# Mutating a minibinder against a Dehalococcoidia flavodoxin domain

The surface this binder covers is made mostly of loops, where exposed aromatic side chains lie among arginines and lysines. It belongs to a flavodoxin domain-containing protein from a Dehalococcoidia bacterium, and the binder is a 73-residue miniprotein with three helices. All structures and binding outcomes here are computed by a model rather than measured.

Target sequence: MRTAIIYRSFLGSTRKYAEWLHESIESSDLFKPRQIHDKKLAEYDLVIICSGTYAGWISLRGYLTKKWPALQGKKVILLVVGLVPPEDAESIAAYMKIPENIRQEIQYFKVPGRWGSRNRDAVKKENLQPVLEYIQGLQS

Starting binder sequence: MTEEEEMEKFLKQFEGLSKEELEEILKSARKELKSIEEELAELDESEDVDSIRDEIRNGKILIRALERLKREA

The predicted pose of the binder on its target:
């Protein structure tokens, strides 16, 4: 399954998770959003969008929404990186800003971010295990 | 949400960080914002730029909030 990993990282943690995914997924390529256009994107079966969240702003929400016509019909993972856990009202509100038709078709994960020494030990490769298990399940 | 409302949320989320932590974060955010601005400048005129402009707008607000916190730290 050819995989495109697309990321944007203002504070560093999101890039680290994207790099760990790239190391863990053999048939994957790593892109910043501008580095992959619609024609190239058509060559991939799985797309993983790695986005930081900052006080409820999911930085790549606009990108996901604008690219949805090119992503629709593919397997799409949204990986959000931030300090606030996924069950918190802020996280839910941020996720709910994504249009419903997109939310119904994507697979969402949220993992801990780090800013300076804040949450230093929480950013680790093992946080990606549920993501990797989901991807393995797609191949069955 | 207004720019001031977004600023207030960023100030609250990042309050309590040290001057050194804020400087580290600012270096990363400024580098990424510059990269995004370079991407915008290189886009084909036929491409939809609205999402990248929104990202730049919010990234600038984030950086201004971090700069204020650093001055006050």
């Amino acid at each position: 399954m050819r995989t495109a990993i697309i990321y944007r990282s203002f504070l560093g943690s999101t890039r680290k998770y994207a790099e760990w995914l790239h190391e863990s997924i053999e048939s994957s390529d790593l892109f910043k959003p501008r580095q992959i256009h619609d024609k190239k994107l058509a060559e991939y079966d799985l797309v993983i969008i790695c986005s930081g969240t900052y006080a409820g702003w999911i930085s790549l929400r606009g990108y996901l929404t604008k690219k949805w016509p090119a992503l629709q019909g593919k397997k799409v993972i949204l990986l959000v990186v931030g300090l606030v856990p996924p069950e918190d009202a802020e996280s839910i509100a941020a996720y709910m800003k994504i249009p419903e038709n997109i939310r119904q078709e994507i697979q969402y994960f949220k993992v801990p971010g780090r800013w300076g020494s804040r949450n230093r030990d929480a950013v680790k490769k093992e946080n990606l295990q549920p993501v990797l298990e989901y991807i393995q399940g797609l191949q069955s | 949400m207004t720019e001031e409302e977004e600023m207030e949320k960023f100030l609250k989320q990042f309050e309590g960080l040290s001057k050194e932590e804020l400087e580290e974060i600012l270096k990363s955010a400024r580098k990424e914002l510059k990269s995004i601005e370079e991407e915008l400048a290189e886009l084909d005129e036929s491409e939809d730029v609205d999402s990248i402009r929104d990202e730049i707008r919010n990234g600038k607000i984030l950086i201004r909030a971090l700069e204020r916190l650093k001055r006050e730290a």

Each design mutates the current lead, initially the starting binder, and is compared with it. Mutations are always in the binder.

## Leu17Arg

Leu17, in the loop after the binder's first helix, rests against target Arg118. Changing it to arginine is predicted to diminish binding sharply, and the lead stands. The new side chain contacts target Trp115 and hydrogen bonds to its backbone, but it also brings positive charge close to Arg118. Repulsion, perhaps with the added bulk, likely outweighs the gain.

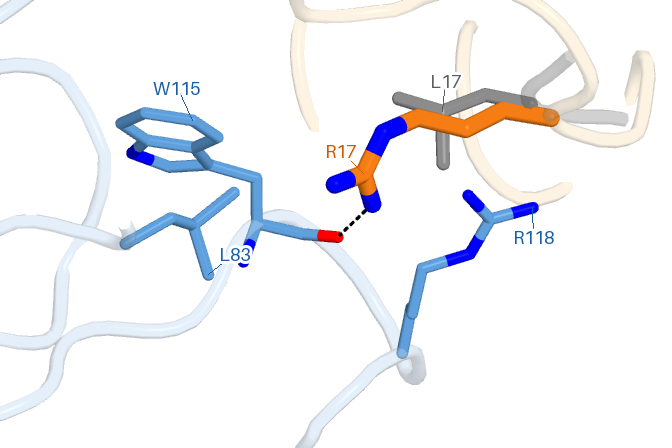
Leu17Arg beside target Leu83, Trp115 and Arg118, with the old side chain gray, the new one orange and target residues blue. Throughout, dashed lines are the polar contacts of just the one model drawn; some don't hold up in repeat predictions, and the text doesn't count them.

## Glu32Arg

Glu32, on the second helix, lies against target Arg8, Ser9 and Phe10 and forms salt bridges with Arg8 and Lys32. Reversing its charge is computed to be highly unfavorable, so it is dropped. The model cannot place this binder reliably, which leaves its contacts unknown. An arginine between two positive target residues would plausibly turn attraction into repulsion.

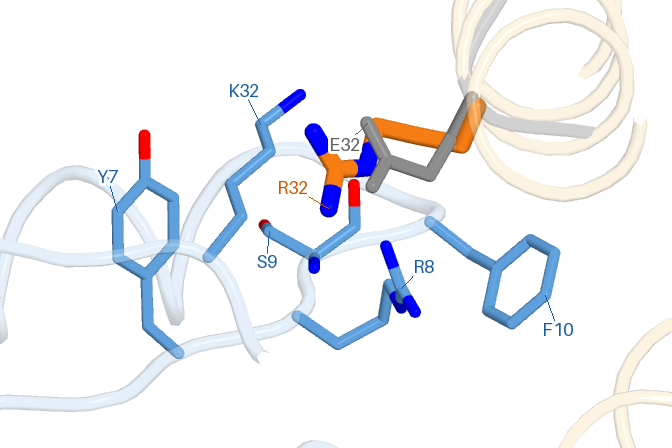
Glu32Arg, overlaid on the earlier design's pose, near target Arg8, Ser9, Phe10 and Lys32.

## Leu43Asp and Ser51Tyr

Leu43, in the loop after the second helix, touches target Arg34, while Ser51 on the third helix touches target Gly62. The pair is predicted to leave binding about the same and is not kept. Asp43 forms a salt bridge with Arg34, and Tyr51 spreads across target Gly62, Tyr63 and Lys66. Either both matter little or their effects cancel.

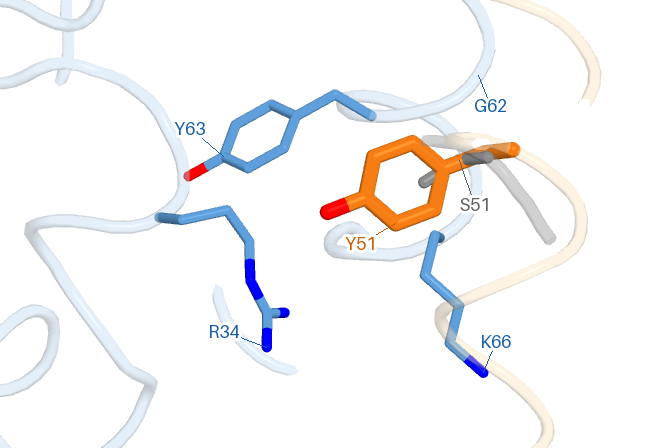
Ser51Tyr with target Arg34, Gly62, Tyr63 and Lys66.

## Ser51Tyr

Here Ser51, whose small side chain meets only target Gly62, is mutated alone. The tyrosine is predicted to boost binding, and this design becomes the current lead. Its ring again covers target Gly62, Tyr63 and Lys66. Elsewhere, binder Glu15 gains a backbone hydrogen bond to target Arg118 and binder Glu38 pairs with target Arg34, while binder Asp48 stops resting on Lys66.

A glycine leaves room on a helix surface, and the ring probably fills it. The comparison also suggests that Leu43Asp offset this benefit despite its salt bridge.

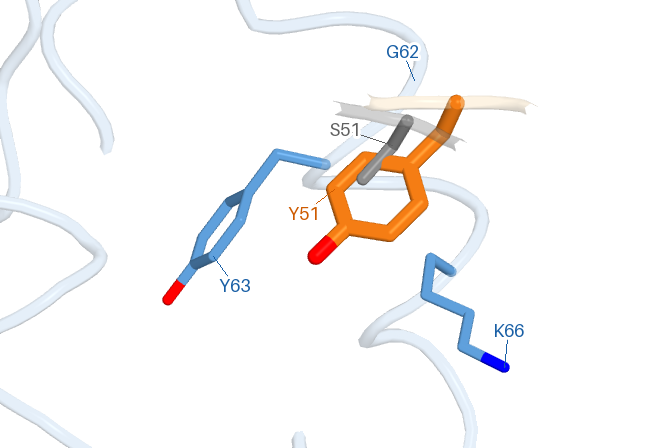
Ser51Tyr against target Gly62, Tyr63 and Lys66.

## Asn58Lys

Asn58, on the third helix, leans on target Trp57. Lysine here is predicted to be harmless but no improvement, so the lead is unchanged. It keeps the tryptophan contact while approaching the like charge of target Arg61. A flexible lysine may be able to lay its carbon chain on the ring and keep its charge in solvent.

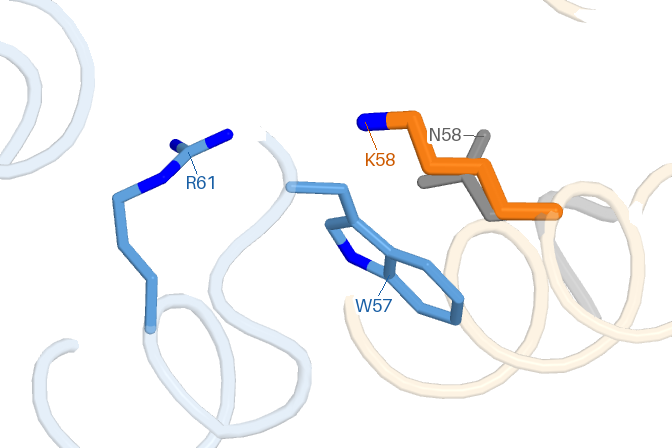
Asn58Lys near target Trp57 and Arg61.

## Gln13Glu and Glu21Asp

Gln13, on the first helix, touches target Ala55 and Trp115, hydrogen bonds to the Ala55 backbone and makes a backbone hydrogen bond to target Arg118. Glu21, on the second helix, touches target Gly116 and hydrogen bonds with Ser117. Together the mutations are computed to be favorable, and both enter the lead.

Glu13 keeps the earlier hydrogen bonds, adds one to Trp115 and reaches target Tyr54, although it sits near acidic target Glu90. Asp21 keeps its bonds and nestles against Ser117 as well. Binder Phe10 also gains contact with target Trp57, and binder Glu24 pairs with target Arg114. A closer fit along these loops may explain the gain, but neither mutation can be credited alone.

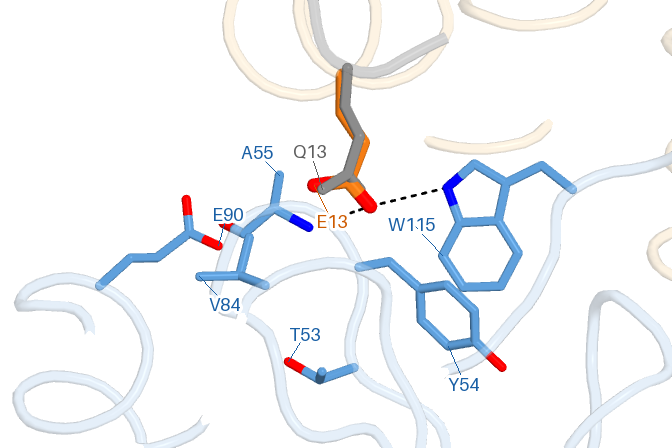
Gln13Glu among target Tyr54, Ala55, Glu90 and Trp115.

## Lys9Arg, Leu17Trp, Glu32Asp and Glu39Ala

Lys9, on the first helix, grazes target Ala55, and Leu17 rests on target Trp115 and Arg118. On the second helix, Glu32 pairs with target Arg8 and Lys32, while Glu39 pairs with Arg8 and touches target Pro33 and Arg34. The combination is predicted to be very harmful and is discarded.

Asp32 meets only target Phe10 and Ala39 only Arg34, so their salt bridges disappear. Trp17 adds contact with target Leu83, but binder Glu13 loses its bonds to Trp115 and Arg118, and Arg9 approaches positive target Lys97. The lost charge pairing is a likely contributor.

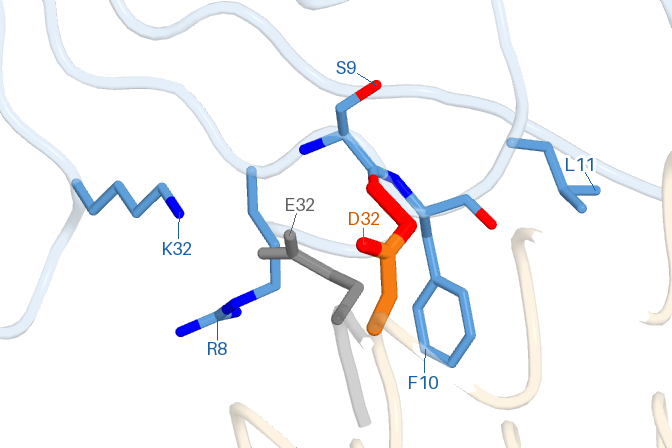
Glu32Asp with target Arg8, Ser9, Phe10 and Lys32.

## Glu13Asp

Glu13 lies against target Tyr54 and Ala55 and hydrogen bonds with Ala55, Trp115 and Arg118. Shortening it by one carbon is predicted to diminish binding, so glutamate stays. Aspartate keeps the bonds to Ala55 and Arg118 but gives up the packing and the Trp115 bond, and binder Phe10 leaves target Trp57. With the charge unchanged, reach seems to be what matters.

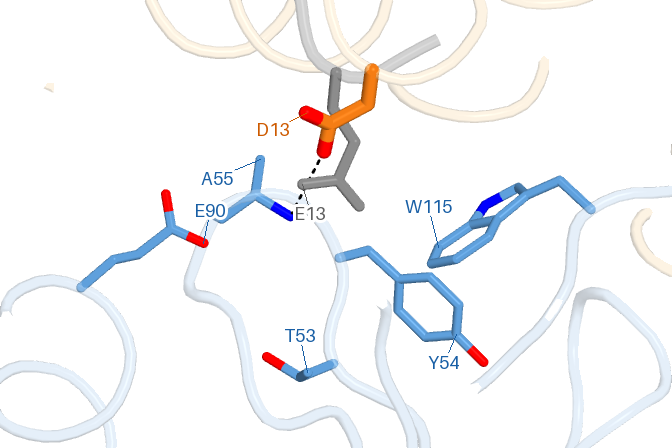
Glu13Asp near target Tyr54, Ala55, Glu90 and Trp115.

## Leu26Ile

Leu26, on the second helix, has no lasting contact with the target. The swap is computed to be neutral and is not adopted. Isoleucine also stays clear of the target, yet the binder loses its Phe10 contact with target Trp57, its Glu13 bond to target Trp115 and its Glu24 salt bridge to target Arg114. Those interactions therefore appear dispensable.

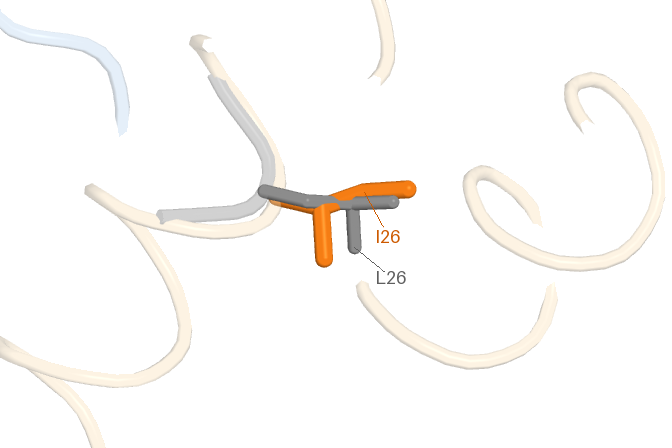
Leu26Ile, with no target residue close enough to be drawn.

## Glu15Lys, Asp21Glu, Ala29Ser and Glu55Met

Glu15, in the first loop, makes a backbone hydrogen bond to target Arg118, and Asp21 bonds with target Ser117. Ala29, on the second helix, touches target Phe10 and shares a backbone hydrogen bond with it. Glu55, on the third, lies against target Trp57 and pairs with target Arg8. This set is computed to be unfavorable, and the lead holds.

Lys15 and Glu21 make only glancing contact. Ser29 keeps the backbone bond without the packing, and Met55 keeps its packing without the salt bridge. The cost may be spread across these losses.

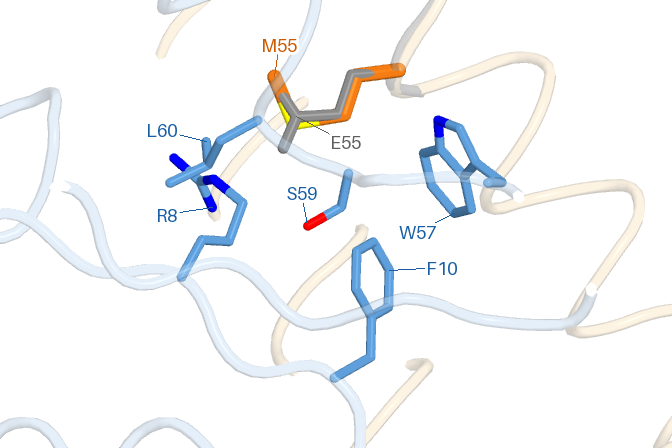
Glu55Met beside target Arg8, Phe10 and Trp57.

## Glu13Asp and Phe14Ile

Glu13 spans target Tyr54, Ala55 and Trp115, and its neighbor Phe14 sits against target Leu11 and Trp115. The model predicts the pair to be harmful, so neither is retained. Asp13 again falls short of Tyr54 and Trp115, and Ile14 loses Leu11. Since Glu13Asp is unfavorable alone, the result says little about isoleucine.

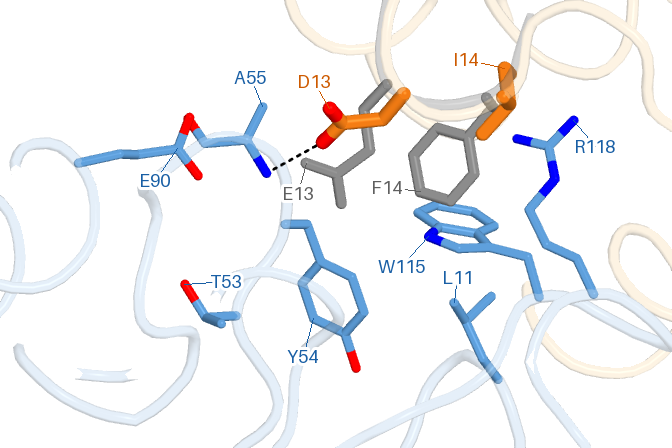
Glu13Asp and Phe14Ile with target Leu11, Tyr54, Ala55 and Trp115.

## Ile25Glu and Ser35Asp

On the second helix, Ile25 contacts target Leu11 and Trp115, while Ser35 only brushes target Lys32 and Arg34. Predicted binding hardly changes, and the lead stays. Glu25 preserves the isoleucine's contacts and hydrogen bonds to the backbone of target Gly116, and Asp35 pairs with Arg34. These gains may be balanced by losses, as binder Glu13 leaves target Tyr54 and binder Ser28 leaves Leu11.

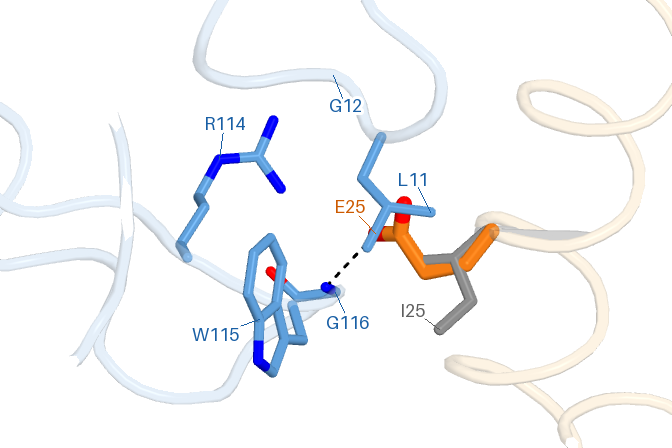
Ile25Glu near target Leu11, Trp115 and Gly116.

## Glu13Trp, Ser28Asn, Glu32Leu and Tyr51Asn

Glu13 lies on target Tyr54 and Ala55, and Ser28 on the second helix bonds to the backbone of target Phe10. Glu32 pairs with target Arg8 and Lys32, and Tyr51 covers target Gly62, Tyr63 and Lys66. Replacing all four is predicted to diminish binding severely, and the design is set aside. No dependable binding arrangement emerges, so contacts cannot explain the result. Disturbing all three helices at once may simply remove too much support.

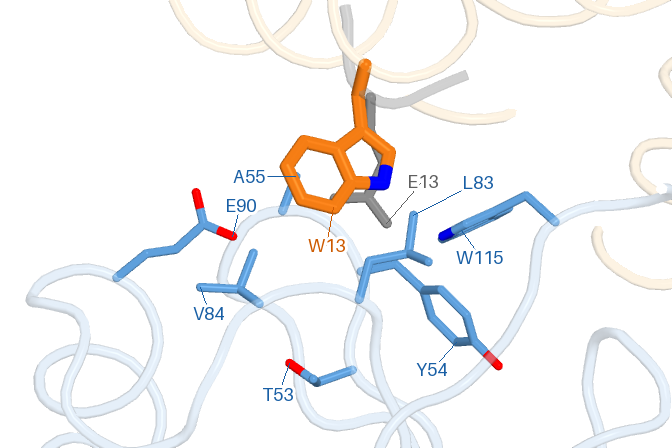
Glu13Trp with target Tyr54, Ala55, Glu90 and Trp115.

## Leu17Tyr, Ala29Asp, Glu39Asp and Glu55Asp

Leu17 touches target Trp115 and Arg118, Ala29 meets target Phe10 backbone to backbone, and Glu39 and Glu55 both pair with target Arg8. These mutations are computed to be strongly unfavorable and are not carried forward.

Tyr17 keeps the leucine's partners, and Asp55 keeps its salt bridge. Asp39, however, trades Arg8 for target Arg34, and Asp29 loses the backbone hydrogen bond. Forcing a charge into the close approach to Phe10 is one plausible cause, though it is not isolated.

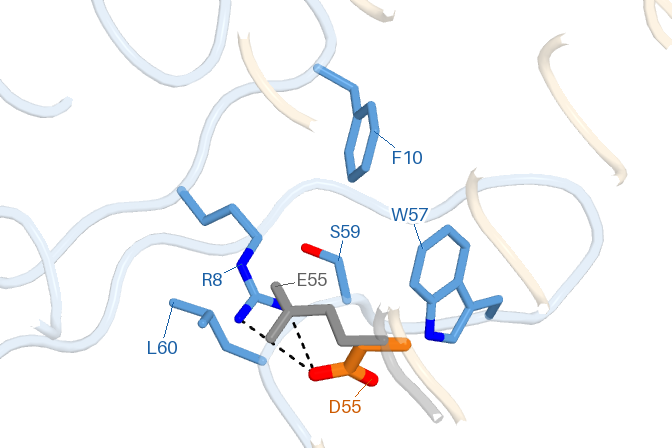
Glu55Asp beside target Arg8, Phe10 and Trp57.

## Ser35Asp, Glu38Lys, Glu55Asp and Asn58Lys

On the second helix, Ser35 skims target Lys32 and Arg34, and Glu38 pairs with Arg34. On the third, Glu55 pairs with target Arg8, and both it and Asn58 touch target Trp57. The combination is predicted to be helpful and becomes the current lead.

Asp35 takes over the salt bridge to Arg34, while Lys38 and binder Glu42 lie against that arginine. Asp55 still holds Arg8 and Trp57, and Lys58 rests on Trp57 near target Arg61. Binder Glu24 and Glu32 lose their salt bridges to target Arg114 and Arg8, respectively. The contacts offer no clear explanation, and since three of these mutations appeared earlier without a gain, the benefit may depend on context.

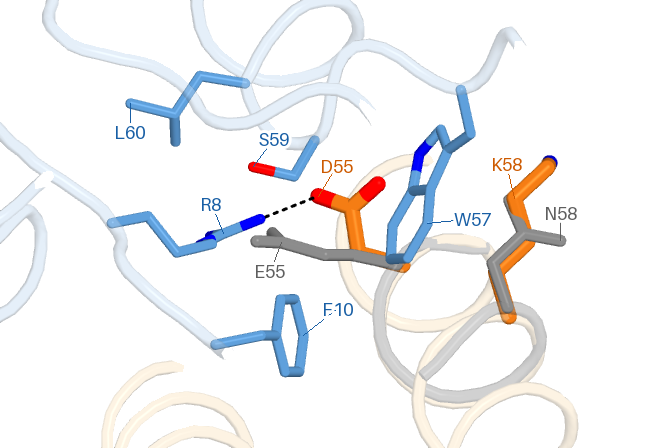
Glu55Asp and Asn58Lys near target Arg8, Phe10 and Trp57.

## Lys58Gly

Lys58 lies along target Trp57, close to target Arg61. Removing its side chain is computed to be unfavorable, so lysine remains. Glycine hardly reaches the ring, and binder Asp55 loses its Trp57 contact too. Asparagine and lysine performed alike, which suggests that covering the tryptophan matters more than charge. Glycine may also loosen the helix.

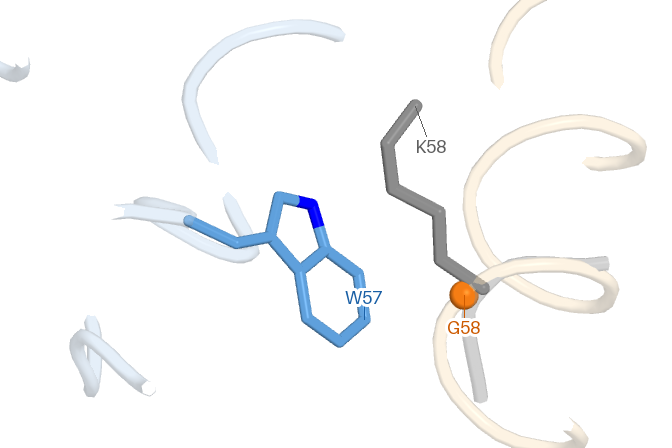
Lys58Gly next to target Trp57.

## Lys9Ala and Glu42Ala

Lys9 makes only a faint contact with target Ala55, while Glu42, late in the second helix, pairs with target Arg34. The two alanines are predicted to be harmless, with no gain to justify changing the lead. Ala9 remains marginal, Ala42 leaves the interface and binder Lys38 slips off Arg34. The Glu42 salt bridge is probably redundant, given that binder Asp35 also engages this arginine.

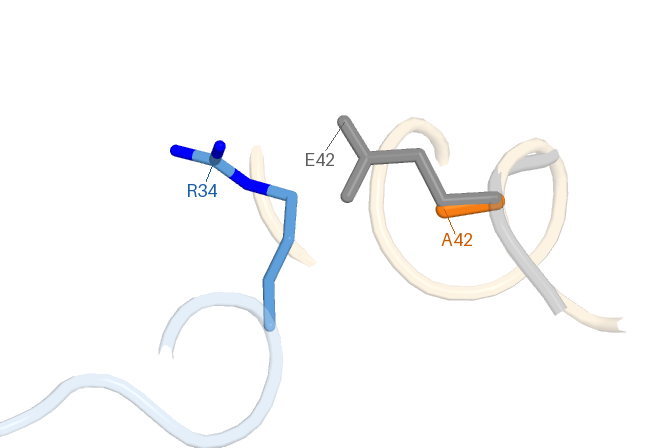
Glu42Ala beside target Arg34.

## Phe14Leu, Asp21Gln, Glu32Ser and Glu39Met

Phe14 touches target Leu11 and Trp115, and Asp21 bonds with target Ser117. Glu32 pairs with target Lys32, and Glu39 with target Arg8. This design is predicted to diminish binding and does not replace the lead.

Leu14 loses Leu11, Gln21 loses the Ser117 bonds, and both salt bridges vanish. Ser32 bonds to the backbone of target Ser9 and Met39 reaches target Tyr63, but these additions apparently fail to compensate.

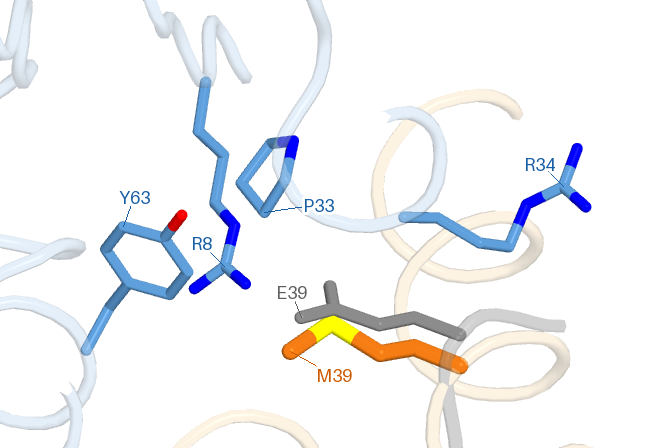
Glu39Met among target Arg8, Pro33, Arg34 and Tyr63.

## The best design

The best design carries Ser51Tyr, then Gln13Glu and Glu21Asp, then Ser35Asp, Glu38Lys, Glu55Asp and Asn58Lys. It is predicted to bind far better than the starting binder, and its interface is modelled with confidence.

Final binder sequence: MTEEEEMEKFLKEFEGLSKEDLEEILKSARKELKDIEKELAELDESEDVDYIRDDIRKGKILIRALERLKREA

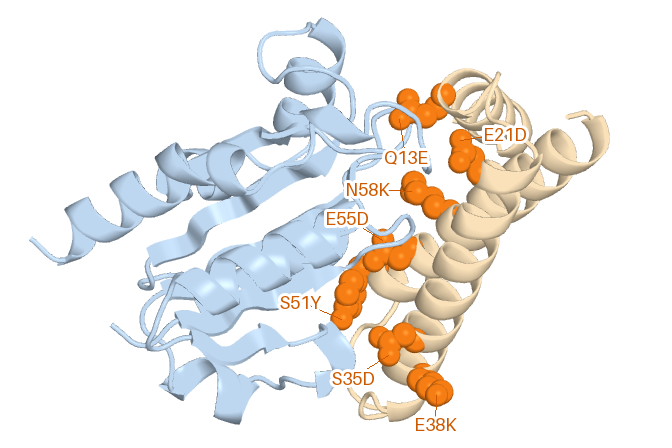
The final complex, with the target pale blue, the binder pale orange and side chains that differ from the start shown as orange spheres.

## What this target wants from a binder

The predictions favor acidic side chains facing target Arg8, Lys32 and Arg34. Binder Glu32, Asp35, Glu39 and Asp55 supply them, while Glu42 appears expendable. Every design that changes Glu32 or Glu39 fares worse, although only Glu32Arg is tested alone. Extra salt bridges do not guarantee a predicted gain.

They also favor covering the target's exposed rings. Binder Tyr51, over target Gly62 and Tyr63, is the clearest single improvement. Position 58 needs a side chain that reaches target Trp57, with asparagine or lysine serving. Binder Ala29, Ile36 and Leu62 surround target Phe10, with small Ala29 close enough for a backbone hydrogen bond. Binder Phe14, Leu17 and Ile25 gather around target Trp115, though position 25 may tolerate glutamate.

Along the target's loops, the predictions favor the reach of glutamate at binder position 13, beside target Tyr54 and Ala55, and less certainly aspartate at 21, bonded to target Ser117. They argue against arginine at 17 or 32, aspartate at 13 and glycine at 58. Large aromatics at 17 and polar residues at 29 also merit caution, though that evidence comes only from combined mutations.